A binder for this site on a Cro/Cl family transcriptional regulator from Acidobacteriota had to cover nonpolar surface while accommodating the charged and polar groups beside it. The site combined a tryptophan-rich patch on the target's strands, leucines and alanines on its helices, and acidic residues in an adjoining loop.

Target sequence: MAYDPKKLLSTVSRNIVARRKALMWSQQDLADRSKVSRRMIGMIEGGESNVSLATLGHIAAAFNLTFTELVSDGDGDPGRGALPPRGLRLWQGSQAGTRVDLLQSFPASRTVELWRWTIAPGDRYQGEPDLPGYREAVFVIRGELTLELEAGPTVLKAGDSLAFPSDRPYAFTNTGKGALSFILNVVA

Starting minibinder, 66 residues: SEFDEKKSRQFYLLKQILRLGQEYNHILRNPKSEEDKELLKKLDKAISSYFSQFVKVSEELEEMSS

Predicted starting complex, target first:
Amino acid sequence: MAYDPKKLLSTVSRNIVARRKALMWSQQDLADRSKVSRRMIGMIEGGESNVSLATLGHIAAAFNLTFTELVSDGDGDPGRGALPPRGLRLWQGSQAGTRVDLLQSFPASRTVELWRWTIAPGDRYQGEPDLPGYREAVFVIRGELTLELEAGPTVLKAGDSLAFPSDRPYAFTNTGKGALSFILNVVA
Amino acid sequence: SEFDEKKSRQFYLLKQILRLGQEYNHILRNPKSEEDKELLKKLDKAISSYFSQFVKVSEELEEMSS
Repeated sequence: MAYDPKKLLSTVSRNIVARRKALMWSQQDLADRSKVSRRMIGMIEGGESNVSLATLGHIAAAFNLTFTELVSDGDGDPGRGALPPRGLRLWQGSQAGTRVDLLQSFPASRTVELWRWTIAPGDRYQGEPDLPGYREAVFVIRGELTLELEAGPTVLKAGDSLAFPSDRPYAFTNTGKGALSFILNVVA
Repeated sequence: SEFDEKKSRQFYLLKQILRLGQEYNHILRNPKSEEDKELLKKLDKAISSYFSQFVKVSEELEEMSS
């Protein structure tokens, strides 16, 4: 369910083959348009792990896809937009009730992302600093979130929101008795 | 725990890969300048580094789960 390196690469391989064939392109046709060698196209389609992700960016561009679309496991809704309406499950924590879905992602100055977070009672996610200039905003749907920031913890309940710089350490803890769910908006 | 720490690290690395990949692709699809060429080189290097770390932490997690 979660995206590990094997799932990422196999998903990309499957998407590239499907898109190329839908366009009636040979591997050489894709190579010409992406400026990636035909040999490299063949290796990627075969699921080889030794491919630079920048190379995948070139291939996505040749298909007129975003990078996120190329790596998306949402093949049931091709051409509808960036991601499936219910999002892409990108991460599963150690507890079954802790999971993260990417709902939307699109470019702006750099990026805007919309995430759905669900955290099991008592579970904690330690965030590492995002890239410089990244900010996040939380809106709690259900439960109780204790948001640990450099200035100290803040408790947020259903209906509460808070924006904070995420290019420094932060953590999310479910300090309630039931499931915690919240929307996380990421902007940079 | 060490396992939980590595699980969070795995997610962090995946996020950076997706974000930088999207930025790379966005620049590729827009008019190019000399500044853009240098930025693409920096992004390529960063993405490669994050992906190597992502592979390593994922292998470590797999070993710990056996």

The binder met the target with two helices. Each design added substitutions to the best sequence so far, called the parent. All structures and binding changes were computed by a model that evaluated predicted interfaces; none was measured.

## Design 1: Phe54Arg

Phe54Arg was predicted to weaken binding and was discarded. In the parent, this second-helix phenylalanine lay against target Asp4 and Pro5. The variant could not be placed reliably, but a flat, nonpolar ring probably suited the proline better than a charged side chain did.

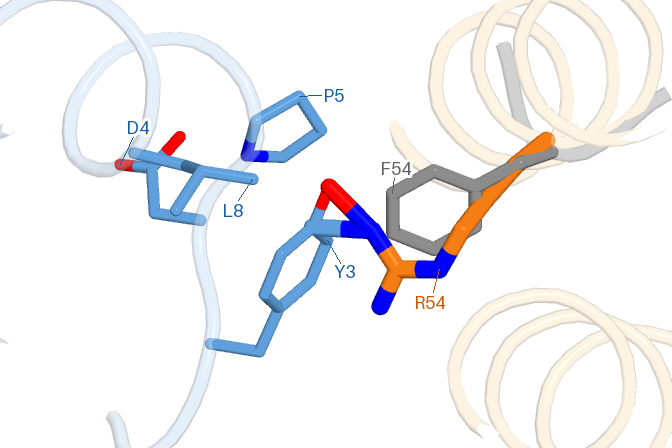
Phe54Arg, with the old side chain in gray, the new one in orange, and target Tyr3, Asp4, Pro5 and Leu8 in blue. These views use one predicted model apiece and draw its polar contacts as dashes; the description keeps to bonds found in a majority of the models.

## Design 2: Leu28Gln + Phe54Leu

Predicted affinity was lower for Leu28Gln + Phe54Leu, so the parent stood. Binder Leu28 had rested on target His58, and binder Phe54 on target Asp4 and Pro5. Both substitutions reduced nonpolar surface, a plausible cost, although the variant's pose was uncertain and their effects could not be separated.

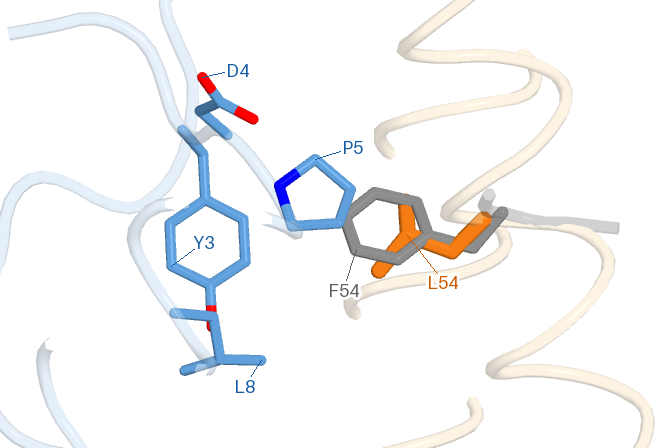
Phe54Leu beside target Tyr3, Asp4, Pro5 and Leu8.

## Design 3: Leu18Gln + Asp44Leu

Leu18Gln + Asp44Leu was expected to reduce affinity and was not kept. Binder Leu18 had contacted target Phe67, while binder Asp44 had met target Ala54. No dependable pose emerged. A polar amide may have been a poor partner for the phenyl ring, but either substitution could have been responsible.

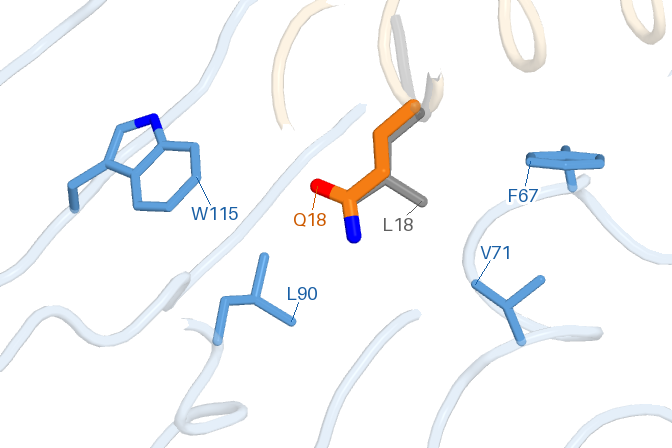
Leu18Gln laid onto the parent's pose, with target Phe67, Val71, Leu90 and Trp115.

## Design 4: Ser8Arg

Ser8Arg left predicted affinity about the same and was not adopted. The longer arginine kept serine's contact with target Tyr125 and also reached target Trp91. Elsewhere, binder Phe11 and Gln22 gained packing, but hydrogen bonds from binder Lys15 to target Tyr125 and from binder Gln22 to target Thr68 disappeared. The gains and losses may have cancelled.

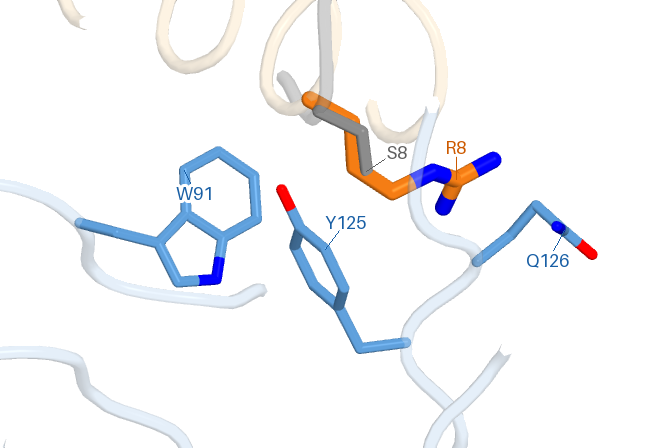
Ser8Arg with target Trp91, Tyr125 and Gln126.

## Design 5: Phe11Ile

Phe11Ile was predicted to diminish binding sharply and was dropped. This first-helix phenylalanine had sat among target Trp91, Val100, Trp115, Trp117 and Tyr125. Isoleucine is also hydrophobic, but it is smaller, branched and not aromatic. Although the variant had no reliable pose, the result suggested that this pocket required the size or shape of a ring.

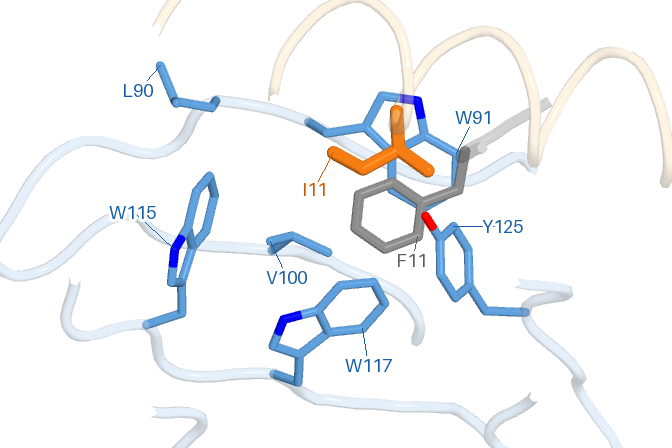
Phe11Ile among target Leu90, Trp91, Val100, Trp115, Trp117 and Tyr125.

## Design 6: Arg29Glu

With Arg29Glu, the design was less likely to bind, by the model, and the parent was retained. The arginine had only grazed target Ala61, Asn64, Leu65 and Thr66, and the glutamate's placement was uncertain. These faint contacts did not explain the cost of shortening the side chain and reversing its charge.

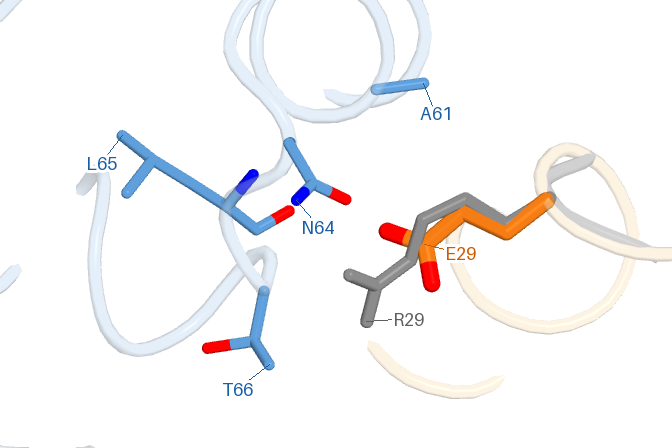
Arg29Glu laid onto the parent's pose, with target Ala61, Asn64, Leu65 and Thr66.

## Design 7: Arg9His

Arg9His made little difference to predicted binding and was not carried forward. Arginine's salt bridge to target Glu128 became a histidine hydrogen bond, and packing against that glutamate persisted. A polar partner therefore seemed sufficient there. Binder Tyr12 gained packing with target Pro129, while binder Gln22 lost its hydrogen bond to target Thr111.

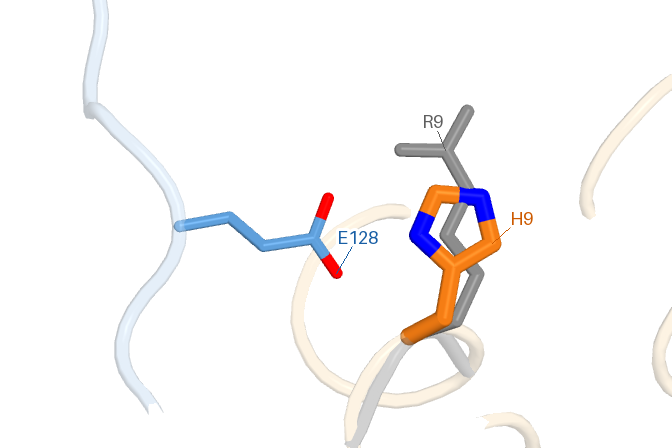
Arg9His next to target Glu128.

## Design 8: Tyr24Gln

Tyr24Gln was predicted to strengthen binding, and this design became the parent. Tyrosine had lain against target Ala54 and His58 and hydrogen-bonded to the histidine, whereas glutamine bonded to the backbone of Ala54. Binder Phe3 and Asn25 gained contacts with target Ser94 and Thr66, respectively, although hydrogen bonds to target Tyr125 and Thr111 were lost. The smaller side chain may have let the first helix settle differently.

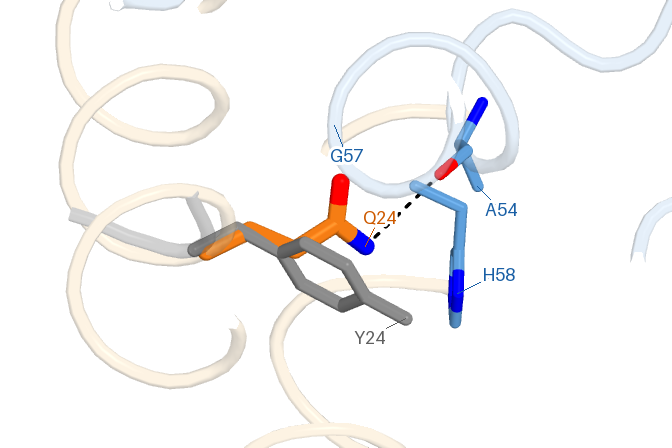
Tyr24Gln with target Ala54, Gly57 and His58.

## Design 9: Leu14Arg + Arg29Met

Predicted affinity was far lower for Leu14Arg + Arg29Met, which was discarded. In the new parent, binder Leu14 touched target Leu90, and binder Arg29 hydrogen-bonded to target Asn64 and the backbone of Leu65. The variant could not be positioned with confidence. A charge at a nonpolar contact, the removal of arginine's hydrogen-bond donors, or both could have accounted for the decline.

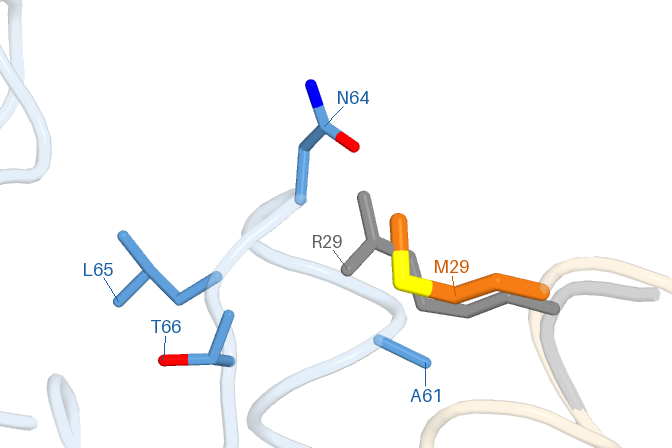
Arg29Met near target Ala61, Asn64, Leu65 and Thr66.

## Design 10: Tyr12Arg

Tyr12Arg was expected to reduce affinity and was not kept. Arginine preserved tyrosine's packing against target Glu128 and added a salt bridge, but binder Arg9 lost its own bridge to that residue. Binder Lys15 and Arg19 also lost packing against target Trp115 and Glu113, although binder Glu23 gained a bridge to target Arg110. The arginines at positions 9 and 12 may have competed for one carboxylate.

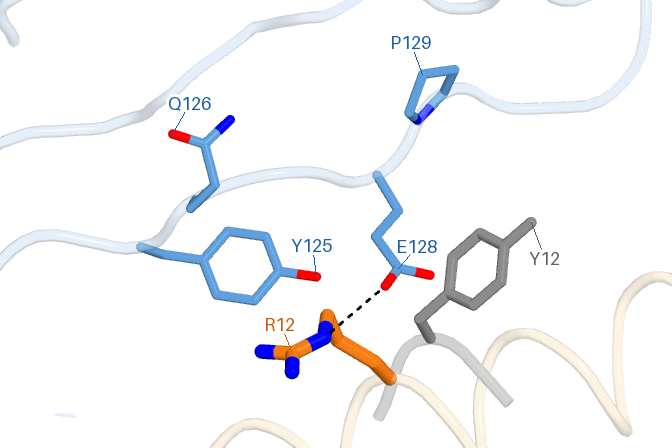
Tyr12Arg beside target Tyr125, Gln126, Glu128 and Pro129.

## Design 11: Gly21Val + Phe51Ile

Gly21Val + Phe51Ile was predicted to weaken binding greatly, leaving the parent in place. Binder Gly21 had just brushed target Phe67, and binder Phe51 had covered target Leu9 and Leu53. Valine may have crowded a close approach, while isoleucine may have covered the leucines less fully. Without a trustworthy pose, neither explanation could be preferred.

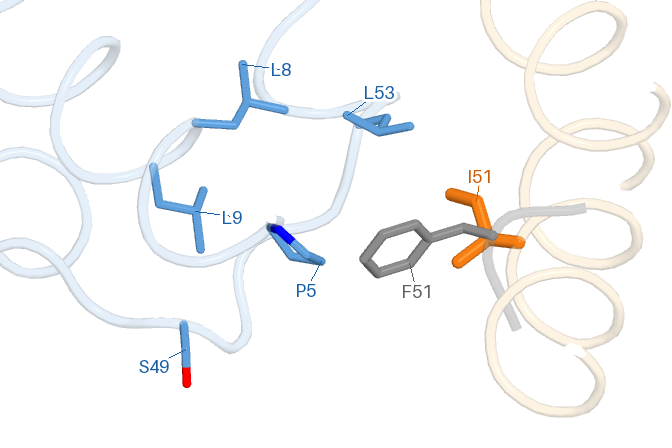
Phe51Ile with target Pro5, Leu8, Leu9, Ser49 and Leu53.

## Design 12: Asp4Asn + Arg29His

Asp4Asn + Arg29His lowered predicted affinity and was set aside. Asparagine preserved the hydrogen bond from binder position 4 to target Ser94. Histidine still touched target Ala61 but lacked arginine's hydrogen bonds to target Asn64 and Leu65. Its shorter reach was the likelier cause, apparently outweighing a restored bond between binder Lys15 and target Tyr125.

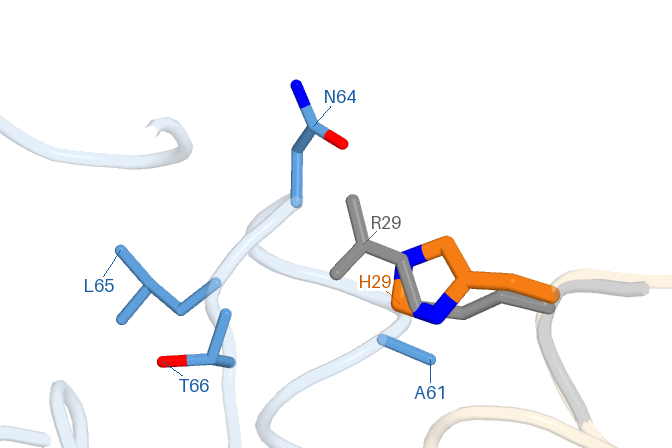
Arg29His alongside target Ala61, Asn64, Leu65 and Thr66.

## Design 13: Gly21Ala + Gln22Lys

By the model, Gly21Ala + Gln22Lys was far less likely to bind, and it was dropped. Binder Gly21 had lightly touched target Phe67, whose backbone hydrogen-bonded to binder Gln22. The variant's arrangement remained unresolved. As in design 11, a side chain at position 21 may have lacked room, although the charged lysine could equally have disrupted the backbone contact.

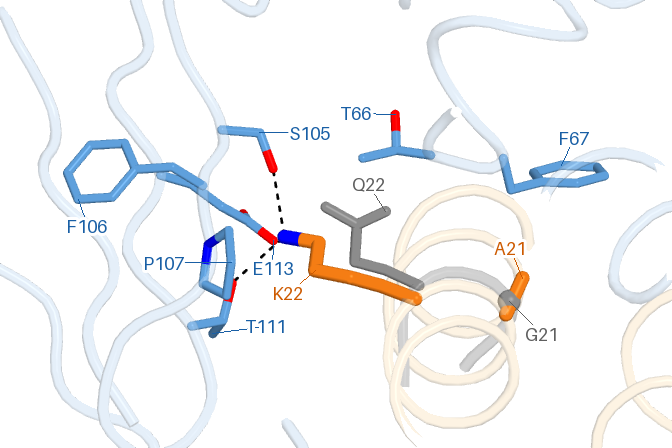
Gly21Ala + Gln22Lys near target Thr66, Phe67, Ser105, Thr111 and Glu113.

## Design 14: Phe3Met + Ser58Ala

Phe3Met + Ser58Ala was predicted to diminish binding and was not retained. Alanine kept serine's contact with target Pro5, but methionine found no lasting partner where phenylalanine had met target Ser94. Binder Lys7 gained contact with Ser94 while losing target Gly93 and its hydrogen bond to the backbone of target Gln92. The cost may thus have arisen near the binder's N terminus.

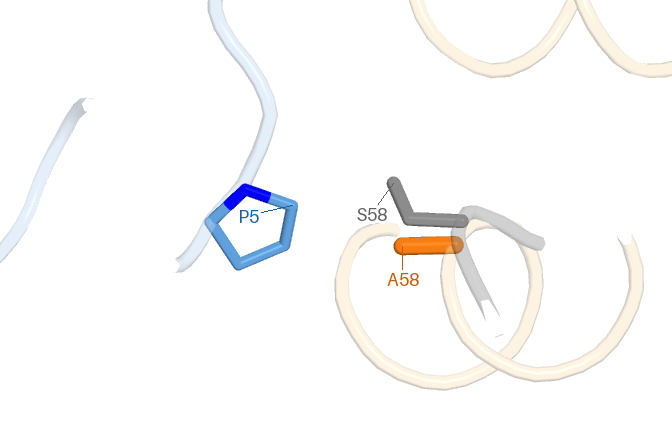
Ser58Ala beside target Pro5.

## Design 15: Asn25Met + Leu28Asp

Predicted affinity was lower with Asn25Met + Leu28Asp, and the parent stood. Methionine exchanged asparagine's hydrogen bonds to the backbone of target Gly57 and Leu65 for packing across target Gly57, Ala60, Thr66 and Phe67. Aspartate replaced leucine's packing against target His58 with a hydrogen bond, and binder Arg29 lost its bond to target Asn64. Drawing a carboxylate away from water may have been costly, but neither substitution was tested alone.

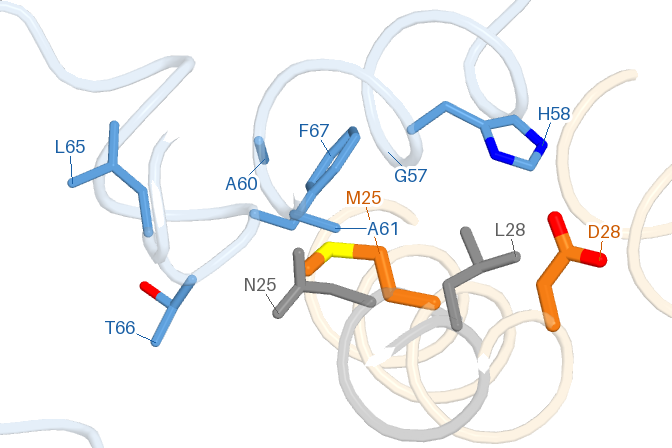
Asn25Met + Leu28Asp with target Gly57, His58, Ala60, Leu65, Thr66 and Phe67.

## Design 16: Asn25Val + Phe51Trp

Asn25Val + Phe51Trp was predicted to boost binding greatly, and both substitutions entered the parent. Valine gave up asparagine's backbone hydrogen bonds and nestled against target Gly57, Ala61 and Phe67. Tryptophan kept phenylalanine's contacts with target Leu9 and Leu53, and its larger ring also reached target Pro5 and Leu8. Fuller nonpolar coverage probably outweighed the lost hydrogen bonds, including one from binder Arg29 to target Leu65, although each substitution's share was unknown.

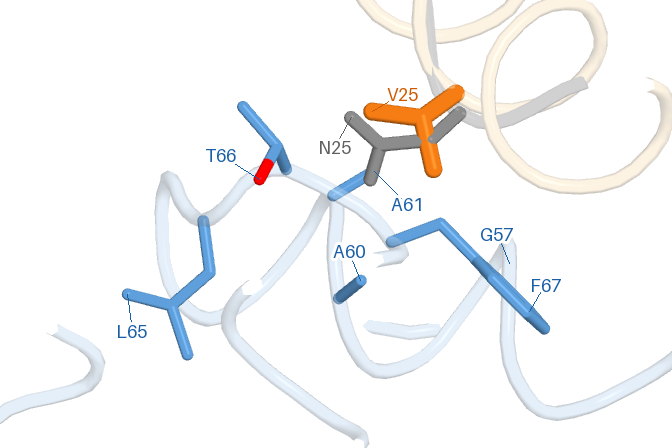
Asn25Val among target Gly57, Ala60, Ala61, Leu65, Thr66 and Phe67.

## Design 17: Arg19Glu + Glu23Lys

Arg19Glu + Glu23Lys was expected to reduce affinity severely and was discarded. Binder Arg19 had formed salt bridges with target Glu113 and Asp130, whereas glutamate put negative charge near target Asp130 and Glu136. Binder position 23 went from no stable contact to skimming target Leu131 and Tyr134. Repulsion and lost bridges at position 19 were the likeliest causes, even though binder Lys15 formed new bridges to target Asp130 and Glu136.

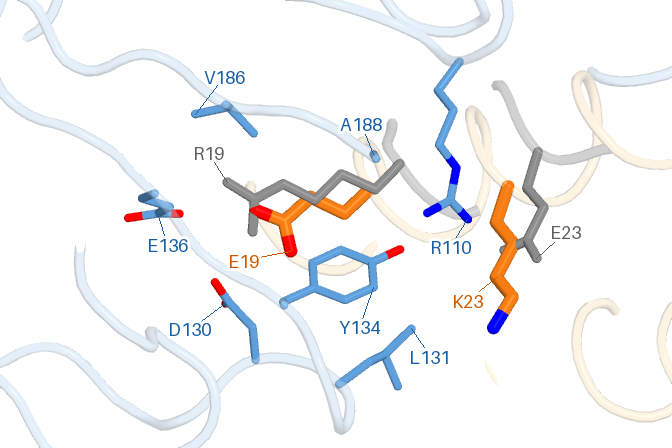
Arg19Glu + Glu23Lys near target Arg110, Asp130, Leu131, Tyr134 and Glu136.

## Design 18: Gln22Asn + Gln24Tyr

Gln22Asn + Gln24Tyr was expected to enhance affinity, and both substitutions were kept. The shorter asparagine maintained the hydrogen bond to the backbone of target Phe67 and added bonds to the backbone and side chain of target Thr68. Tyrosine traded glutamine's backbone bonds for its original contacts with target Ala54 and His58. Binder Leu20 also met target Leu131, and binder Glu23 paired with target Arg110. Because glutamine had been favored at position 24 in design 8, either the preference depended on neighboring residues or asparagine more than offset the reversion.

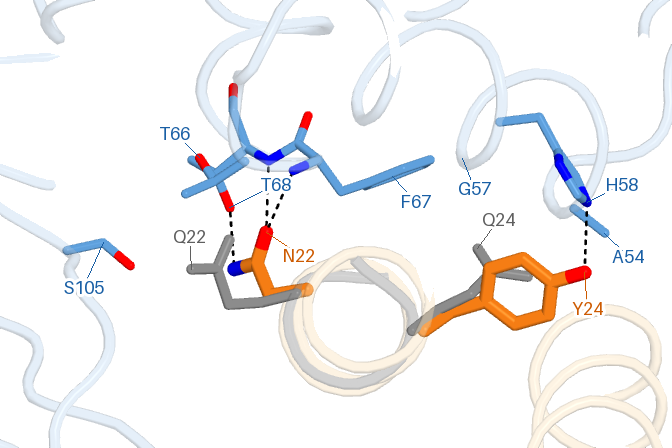
Gln22Asn + Gln24Tyr with target Ala54, Gly57, His58, Phe67 and Thr68.

## The resulting binder

Design 18 was the best overall, with far higher predicted affinity than the starting sequence and a confidently modelled interface. Its net substitutions were Gln22Asn + Asn25Val + Phe51Trp.

Final sequence: SEFDEKKSRQFYLLKQILRLGNEYVHILRNPKSEEDKELLKKLDKAISSYWSQFVKVSEELEEMSS

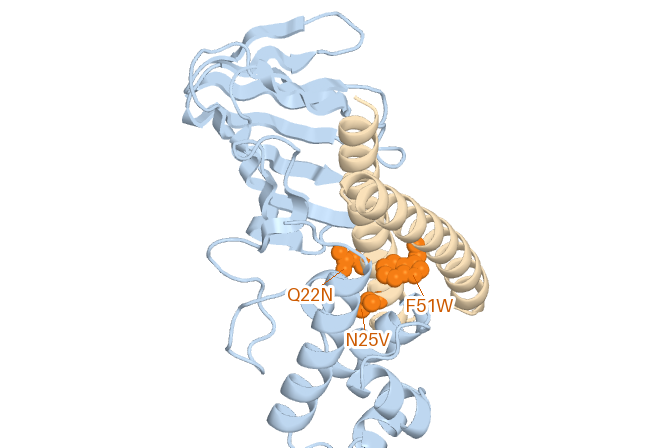
The final complex, with the target in pale blue, the binder in pale orange, and side chains that differ from the start as orange spheres.

## What the predictions favored

The predictions favored an aromatic anchor on each binder helix: Phe11 in the target's tryptophan-rich pocket, and Trp51, supported by Phe54, on the proline and leucines of its helices. Trp51 was favored together with a compact, nonpolar Val25. Binder leucines 14, 18 and 28 supplied further packing, although they were varied only alongside other positions.

Among polar binder residues, the model favored a positive Arg19 facing the target's acidic cluster, a long Arg29 reaching target Asn64, and Asn22 bonding to the target backbone in combination with Tyr24. Binder position 8 tolerated arginine, and position 9 tolerated histidine.

The clearest changes to avoid were replacing the ring at binder position 11 with a smaller branched side chain, putting arginine in place of Tyr12 or Phe54, and reversing the charge of Arg29. Paired substitutions also argued, less directly, against an acid at position 19, anything larger than glycine at position 21, and polar or charged replacements for those three leucines.